# Side-chain changes in a minibinder for a MerR family regulator

The target was the mercuric resistance operon regulatory protein from Propionivibrio, a MerR family transcriptional regulator.

Target sequence: MTSELSKGLTSIVDLAEASGIAIGTIRHYQNVGLIQKPARAQYGGFRRYTQEDIDRLKFIQNALDIGFTLKEIAEILQHQRKGEESALFALLNSRKSAIEKEIRTLNRNLEYLVNLSAHCTPTQASAPG

Starting binder sequence: SRRARRRRYARAAQRRYRRAERRRRRRAASGEARTREGRIEDAEDEVELKLNAILIWIFSTPQ

Backbone model:
């Protein structure tokens, strides 16, 4: 089923169903060059999508989820095509470090709020202001 | 070779993915995921899962 479905995808609607990604989002990715439109059949009409298209969509969604912009995703794809492994790892490691710093910052801010709440109980309220 | 190097990168990413997934499952089963420390660790492991899924795709996909 999965292999037959990916081989038989004939429309962007089929790709959206298989990937779980909205049609408009897929078209946007095609328009900005993040995924390819498959060639039409030689004398018309239907484009054929594959499992590779689904996997590339998942890659794009994962990258967006961790905070890459569409421009940065295009850069990742360029580095992949050119075999520029150092540049590729540098982008990924930089994003990882930025997220880890954000997690630490947000956790520290939460600690401050939790500590403020602990000192402001009704029977032991701190000074106003 | 480049092909062998790419396979090594993909396999390493797969191992990291599985380790992060296992840590998340363990915290969920133990109830530690409900603590603040456990939620932070889950957030960190979610990043690991997504980053390593990206690396797996990058180095498993033919050029």
């Amino acid at each position: 089923m999965t292999s037959e479905l990916s081989k038989g995808l004939t429309s962007i609607v089929d790709l959206a169903e298989a990937s779980g990604i909205a049609i408009g989002t897929i078209r946007h990715y095609q328009n900005v060059g993040l995924i390819q439109k498959p060639a039409r059949a030689q004398y018309g009409g239907f484009r054929r999508y594959t499992q590779e298209d689904i996997d590339r969509l998942k890659f794009i969604q994962n990258a967006l989820d961790i905070g890459f912009t569409l421009k940065e995703i295009a850069e990742i794809l360029q580095h992949q095509r050119k075999g520029e492994e150092s540049a590729l790892f540098a982008l990924l490691n930089s994003r990882k470090s930025a997220i880890e710093k954000e997690i630490r910052t947000l956790n520290r801010n939460l600690e401050y709020l939790v500590n403020l709440s602990a000192h402001c109980t009704p029977t032991q309220a701190s000074a106003p202001g | 070779s480049r092909r062998a190097r790419r396979r090594r990168y993909a396999r390493a990413a797969q191992r990291r993915y599985r380790r992060a997934e296992r840590r998340r499952r363990r915290r969920a089963a133990s109830g530690e995921a409900r603590t603040r420390e456990g939620r932070i660790e889950d957030a960190e492991d979610e990043v690991e899962l997504k980053l390593n899924a990206i690396l797996i795709w990058i180095f498993s996909t033919p050029q």

All structures were modelled, so every effect on binding is a prediction rather than a measurement.

## Along the binder's second helix

The first variant changed binder Ile40 to Val and Ile58 to Leu. Predicted affinity: about level with the starting design. Val40 still lay against target Asn107, while Leu58 kept the contacts with target Phe59, Ile76 and Leu88 and added packing against Gln80. Both swaps preserved aliphatic character, which probably explained the tolerance. The starting sequence remained the working design.

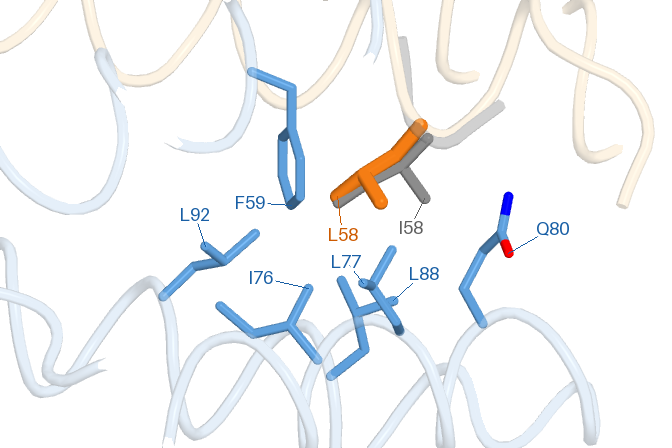
Binder Ile58 to Leu, with the old side chain gray, the new one orange, and target residues including Phe59, Ile76 and Leu88 blue. Each close-up shows one of several predicted models, with close polar atoms joined by dashes; the description keeps to bonds found in a majority of the models.

With binder Glu44 to Phe and Trp57 to Phe, the prediction was better binding. Phe44 kept the contact with target Ile103 and also reached Glu100, plausibly a better setting for a neutral ring than for a carboxylate. Phe57 stayed against target Asp55, Arg56 and Phe59 but gave up Leu77. Neither change could be credited alone, and both entered the working design.

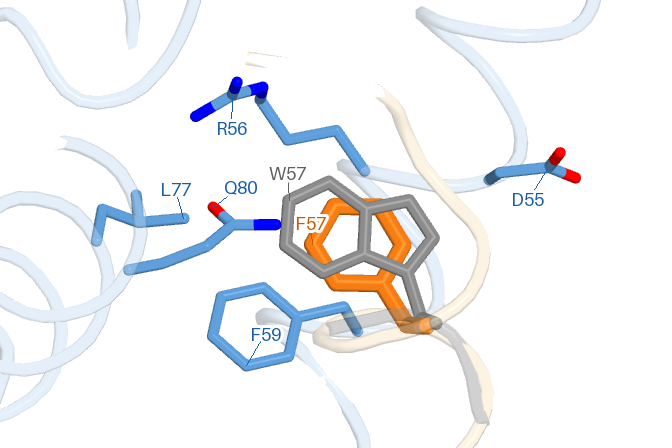
Binder Trp57 to Phe beside target Asp55, Arg56, Phe59 and Leu77.

Given Leu51 to Arg and Ile54 to Leu, the binder was expected to bind far worse. Leu51 had touched target Ile66 and Lys96, and Ile54 had sat among target Phe59, Asn62, Ala63 and Ile66. The variant could not be placed reliably, so a poor match between arginine and the nearby lysine and hydrophobic surface was only a possible cause. Neither change was kept.

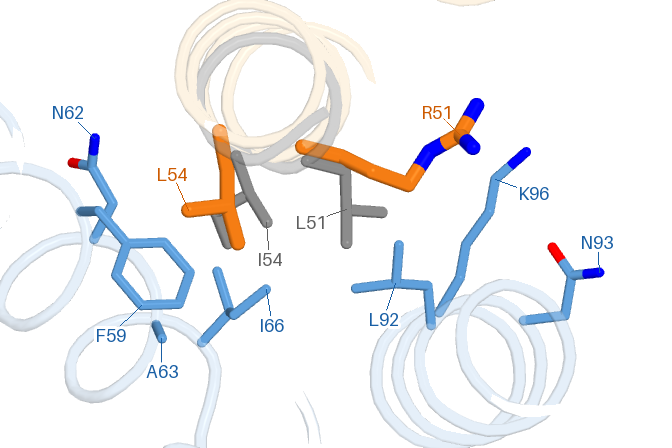
Binder Leu51 to Arg and Ile54 to Leu, overlaid on the earlier pose near target Phe59, Ile66 and Lys96.

Next came binder Glu48 to Trp and Leu55 to Val. Predicted affinity: a decline from the working design. Trp48 rested against target Lys96 but could not replace the glutamate's salt bridge. Leu55 had reached target Phe89 and Leu92, whereas the shorter valine only grazed Leu92. Either loss could have mattered, and the pair was dropped.

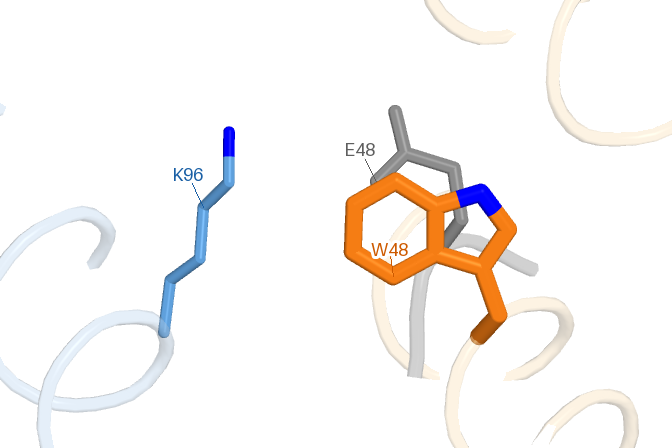
Binder Glu48 to Trp beside target Lys96.

For binder Lys50 to Gln with Ile58 to Tyr, the upshot was much weaker predicted binding. Neutral Gln50 kept target Ile66 but lost the salt bridge to Asp65. Tyr58 hydrogen-bonded to the backbone of target His79 but no longer touched Ile76. The new bond apparently did not make up for what was lost, and the working design stood.

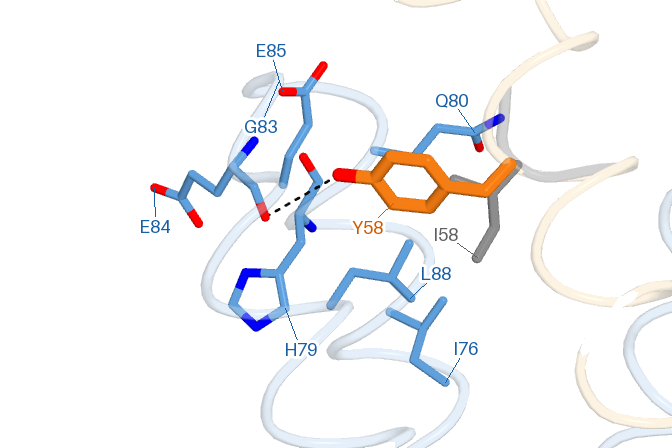
Binder Ile58 to Tyr among target Ile76, His79, Gln80 and Leu88.

A binder carrying Val47 to Phe and Lys50 to Ser was predicted to bind far worse. Val47 had met target Ile99, and Lys50 had paired with target Asp65. Serine could not supply that charge and phenylalanine may have been too bulky, but no dependable pose was available to check either idea. Both changes were discarded.

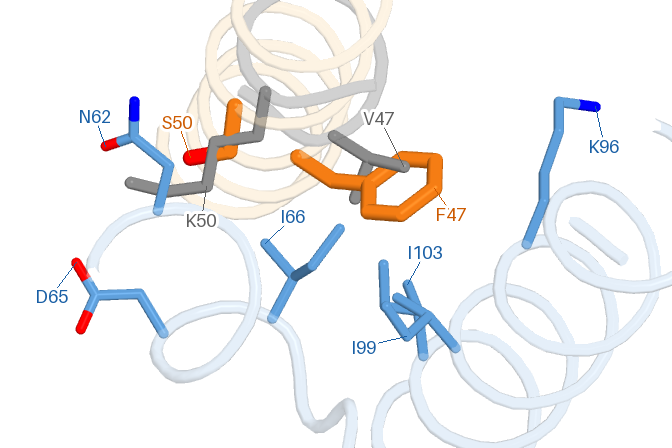
Binder Val47 to Phe and Lys50 to Ser near target Asp65, Ile66 and Ile99.

## Around target Arg56, Gln80 and Glu85

Binder Phe57 to Tyr was paired with Thr61 to Leu. Predicted affinity: an improvement over the working design. Tyr57 preserved the ring's packing against target Asp55, Arg56 and Phe59 and added a hydrogen bond to Arg56. In the loop after the second helix, Leu61 settled against target Gln80, which threonine had only brushed. Either gain may have helped, even though binder Ile58 lost its backbone hydrogen bond to target Gln80 and its contact with Leu88. Both changes were carried forward.

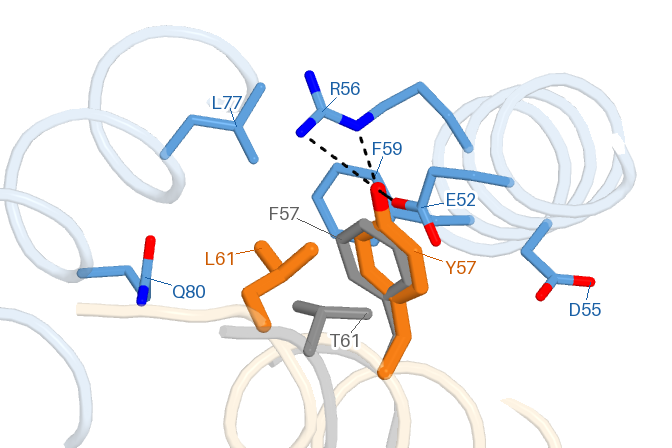
Binder Phe57 to Tyr and Thr61 to Leu with target Asp55, Arg56, Phe59 and Gln80.

With binder Arg5 to Lys and Tyr57 to Asp, modelled binding came out far weaker. Lys5, on the first helix, maintained the salt bridge to target Glu85. Asp57 lost the ring's packing and its bond to target Arg56, only skimming Phe59 and Asn62. That made position 57 the likelier cause, although binder Tyr9 also lost its hydrogen bond to target Glu85. The variant was set aside.

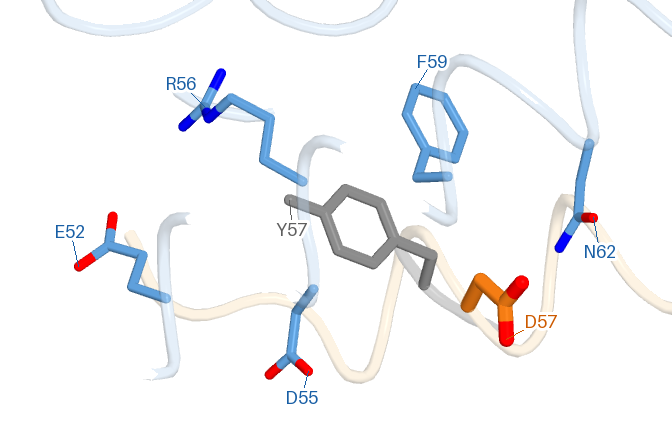
Binder Tyr57 to Asp near target Asp55, Arg56, Phe59 and Asn62.

## The Ile103 patch and the central pocket of the target

Given Phe44 to Glu and Ile54 to Phe, the binder was expected to bind much less well. Phe44 had covered target Glu100, Ile103 and Arg104, while the restored glutamate held no consistent contact. Phe54 left target Asn62 and newly reached Phe68, Ile76 and Leu92. Losing one ring may have cost packing and adding the other may have crowded the pocket, but the effects were not separable. Neither change was retained.

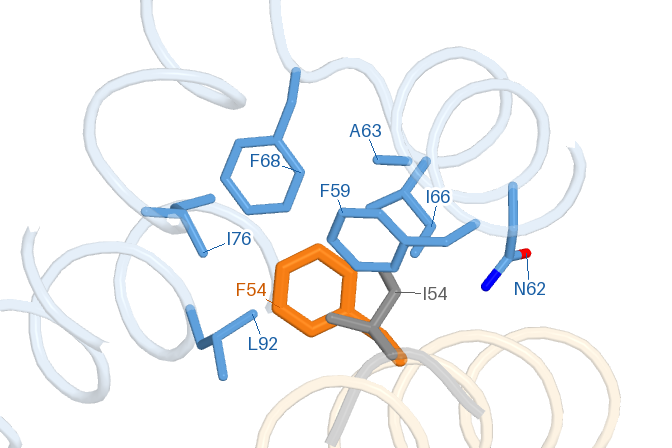
Binder Ile54 to Phe among target Phe59, Ile66, Phe68, Ile76 and Leu92.

Another variant combined binder Ile40 to Phe with Ala43 to Tyr. Predicted affinity: lower than the working design. Phe40 touched target Ile103 as well as Asn107, but Tyr43 lost alanine's contact with Ile103 and found no stable partner. The salt bridge from binder Glu48 to target Lys96 also disappeared, suggesting that the added bulk shifted the helix. The working design was unchanged.

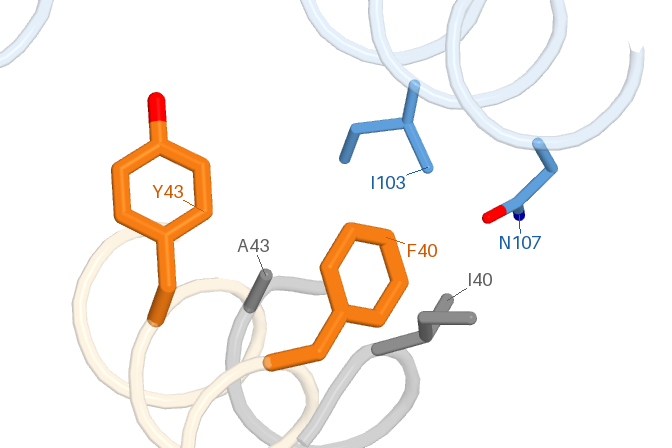
Binder Ile40 to Phe and Ala43 to Tyr beside target Ile103 and Asn107.

For binder Leu51 to Arg with Ile58 to Glu, the forecast was far poorer binding. Leu51 had lain against target Ile66 and Lys96, and Ile58 against target Phe59, Ile76 and Gln80. No trustworthy pose emerged, though the cost of burying charges on a largely nonpolar surface was a reasonable explanation. Both changes were dropped.

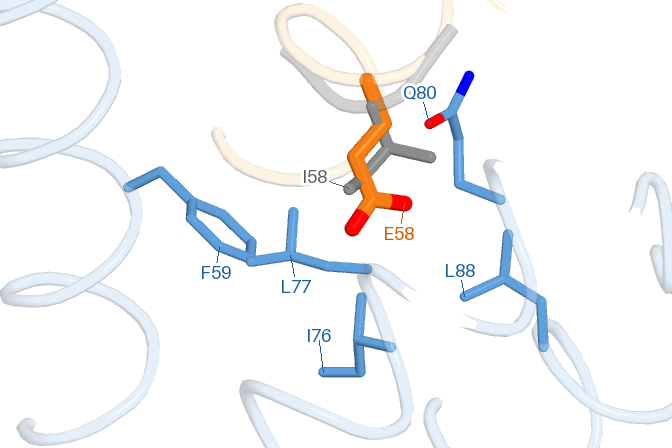
Binder Ile58 to Glu, overlaid on the earlier pose near target Phe59, Ile76 and Gln80.

## The pocket and its flanks

With Tyr9 to Thr and Tyr57 to Trp, the binder was predicted to bind far worse. Thr9 still touched target Phe89 but lost both the packing and the hydrogen bond at Glu85. Trp57 regained target Leu77 at the expense of the hydrogen bond to Arg56. Each change thus removed a polar link, and either could have contributed. Both tyrosines stayed.

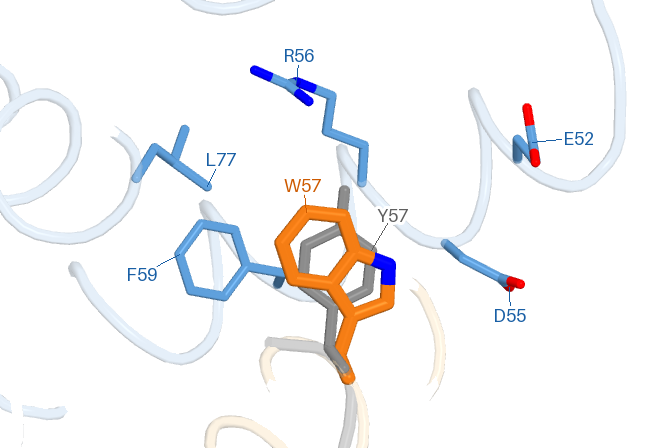
Binder Tyr57 to Trp beside target Asp55, Arg56, Phe59 and Leu77.

Binder Glu48 to Asn was tried with Ile54 to Lys. Predicted affinity: a steep decline from the working design. The changes removed the charge that paired with target Lys96 and put a charge where isoleucine had met target Phe59, Ala63 and Ile66. Both looked chemically unfavorable, but the variant's placement was too uncertain to show new contacts. It was not adopted.

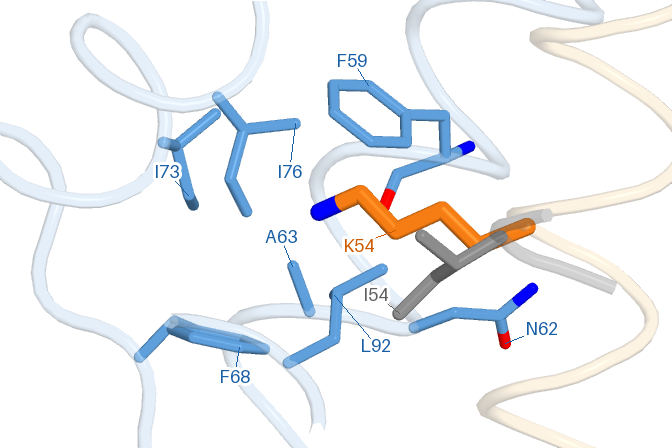
Binder Ile54 to Lys, overlaid on the earlier pose among target Phe59, Ala63, Phe68 and Ile76.

Binder Val47 to Phe with Ile54 to Phe turned out much worse in computed binding. Phe47 kept target Ile99 and added Ile66, while Phe54 again extended to target Phe68, Ile76 and Leu92. Meanwhile, binder Ile40 and Ala43 lost target Asn107 and Ile103, respectively. The larger rings may have gained local contacts by unseating another part of the helix. Neither was kept.

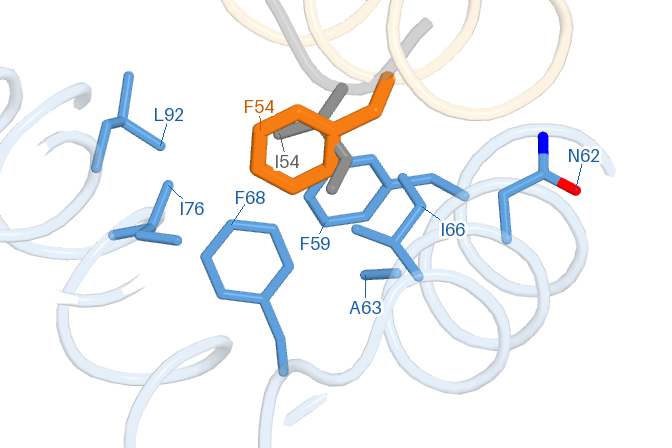
Binder Ile54 to Phe with target Phe59, Ala63, Ile66, Phe68 and Leu92.

## The edges of the site

Given Ile40 to Ser and Tyr57 to Asp, the binder was expected to bind worse. Ser40 traded packing against target Asn107 for a hydrogen bond. Asp57 touched target Phe59 but lost Asp55 and Arg56. Both Asp57 variants had now declined, which suggested that the ring mattered, although neither isolated it. The working design stood.

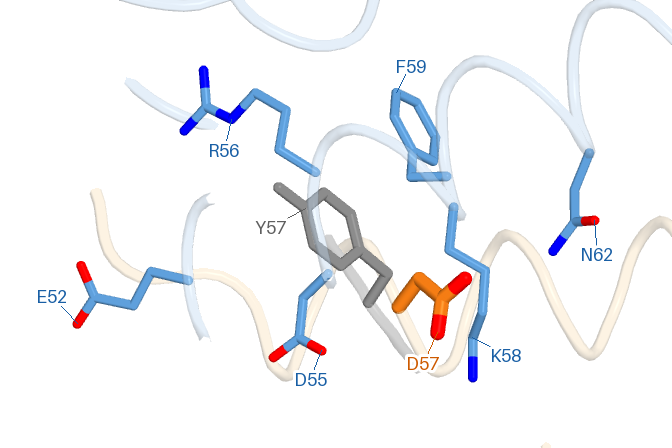
Binder Tyr57 to Asp near target Asp55, Arg56, Lys58 and Phe59.

Binder Tyr9 to Arg was combined with Ile58 to Leu. Predicted affinity: no clear departure from the working design. Arg9 still spanned target Glu85 and Phe89, with a salt bridge to Glu85 perhaps standing in for the hydrogen bond. Leu58 preserved isoleucine's contacts, adding target Leu88 and a backbone hydrogen bond to Gln80, while binder Phe59 lost target Leu88. The changes were not carried forward.

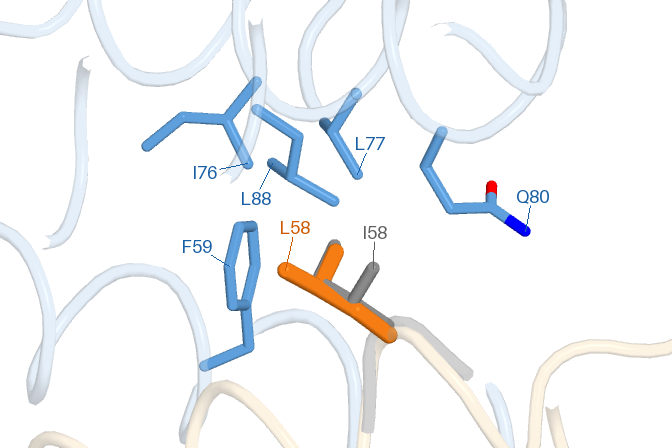
Binder Ile58 to Leu among target Phe59, Ile76, Gln80 and Leu88.

## The whole interface

The best design carried Glu44 to Phe, Trp57 to Tyr (by way of Phe) and Thr61 to Leu. Its predicted binding was far better than that of the start, and its interface was modelled with confidence.

Final binder sequence: SRRARRRRYARAAQRRYRRAERRRRRRAASGEARTREGRIEDAFDEVELKLNAILIYIFSLPQ

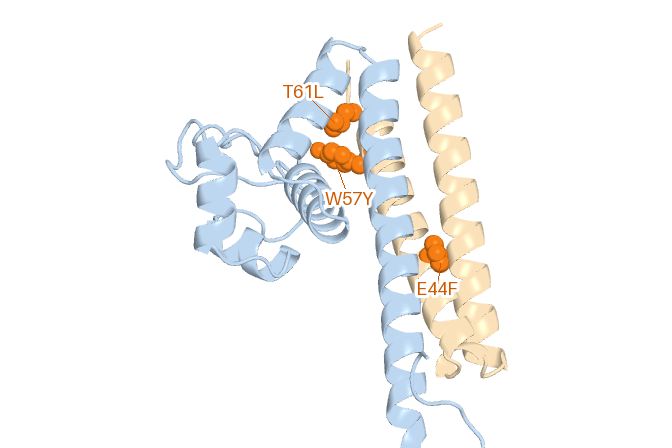
The final complex, with the target pale blue, the binder pale orange, and the changed side chains Phe44, Tyr57 and Leu61 as orange spheres.

The predictions favored a helix with a moderately sized aliphatic core: binder Val47, Leu51, Ile54, Leu55 and Ile or Leu at 58, facing target Phe59, Ile66, Ile76, Leu92 and Ile99. Around that core they favored binder Phe44 over target Ile103, a hydrogen-bonding Tyr57 at target Arg56, and Leu61 against target Gln80. The better designs also kept binder Lys50 paired with target Asp65, binder Glu48 with target Lys96, and binder Arg5 with target Glu85, which a long hydrogen-bond donor at binder position 9, Tyr or Arg, also reached.

Because the changes came in pairs, these single-position preferences remained inferences. The predictions disfavored variants that put charge at binder positions 51, 54 or 58, added rings at 43, 47, 54 or 58, shortened the side chain at 9 or 55, replaced the ring at 44 or 57 with an acid, or gave up the salt bridges at 48 and 50.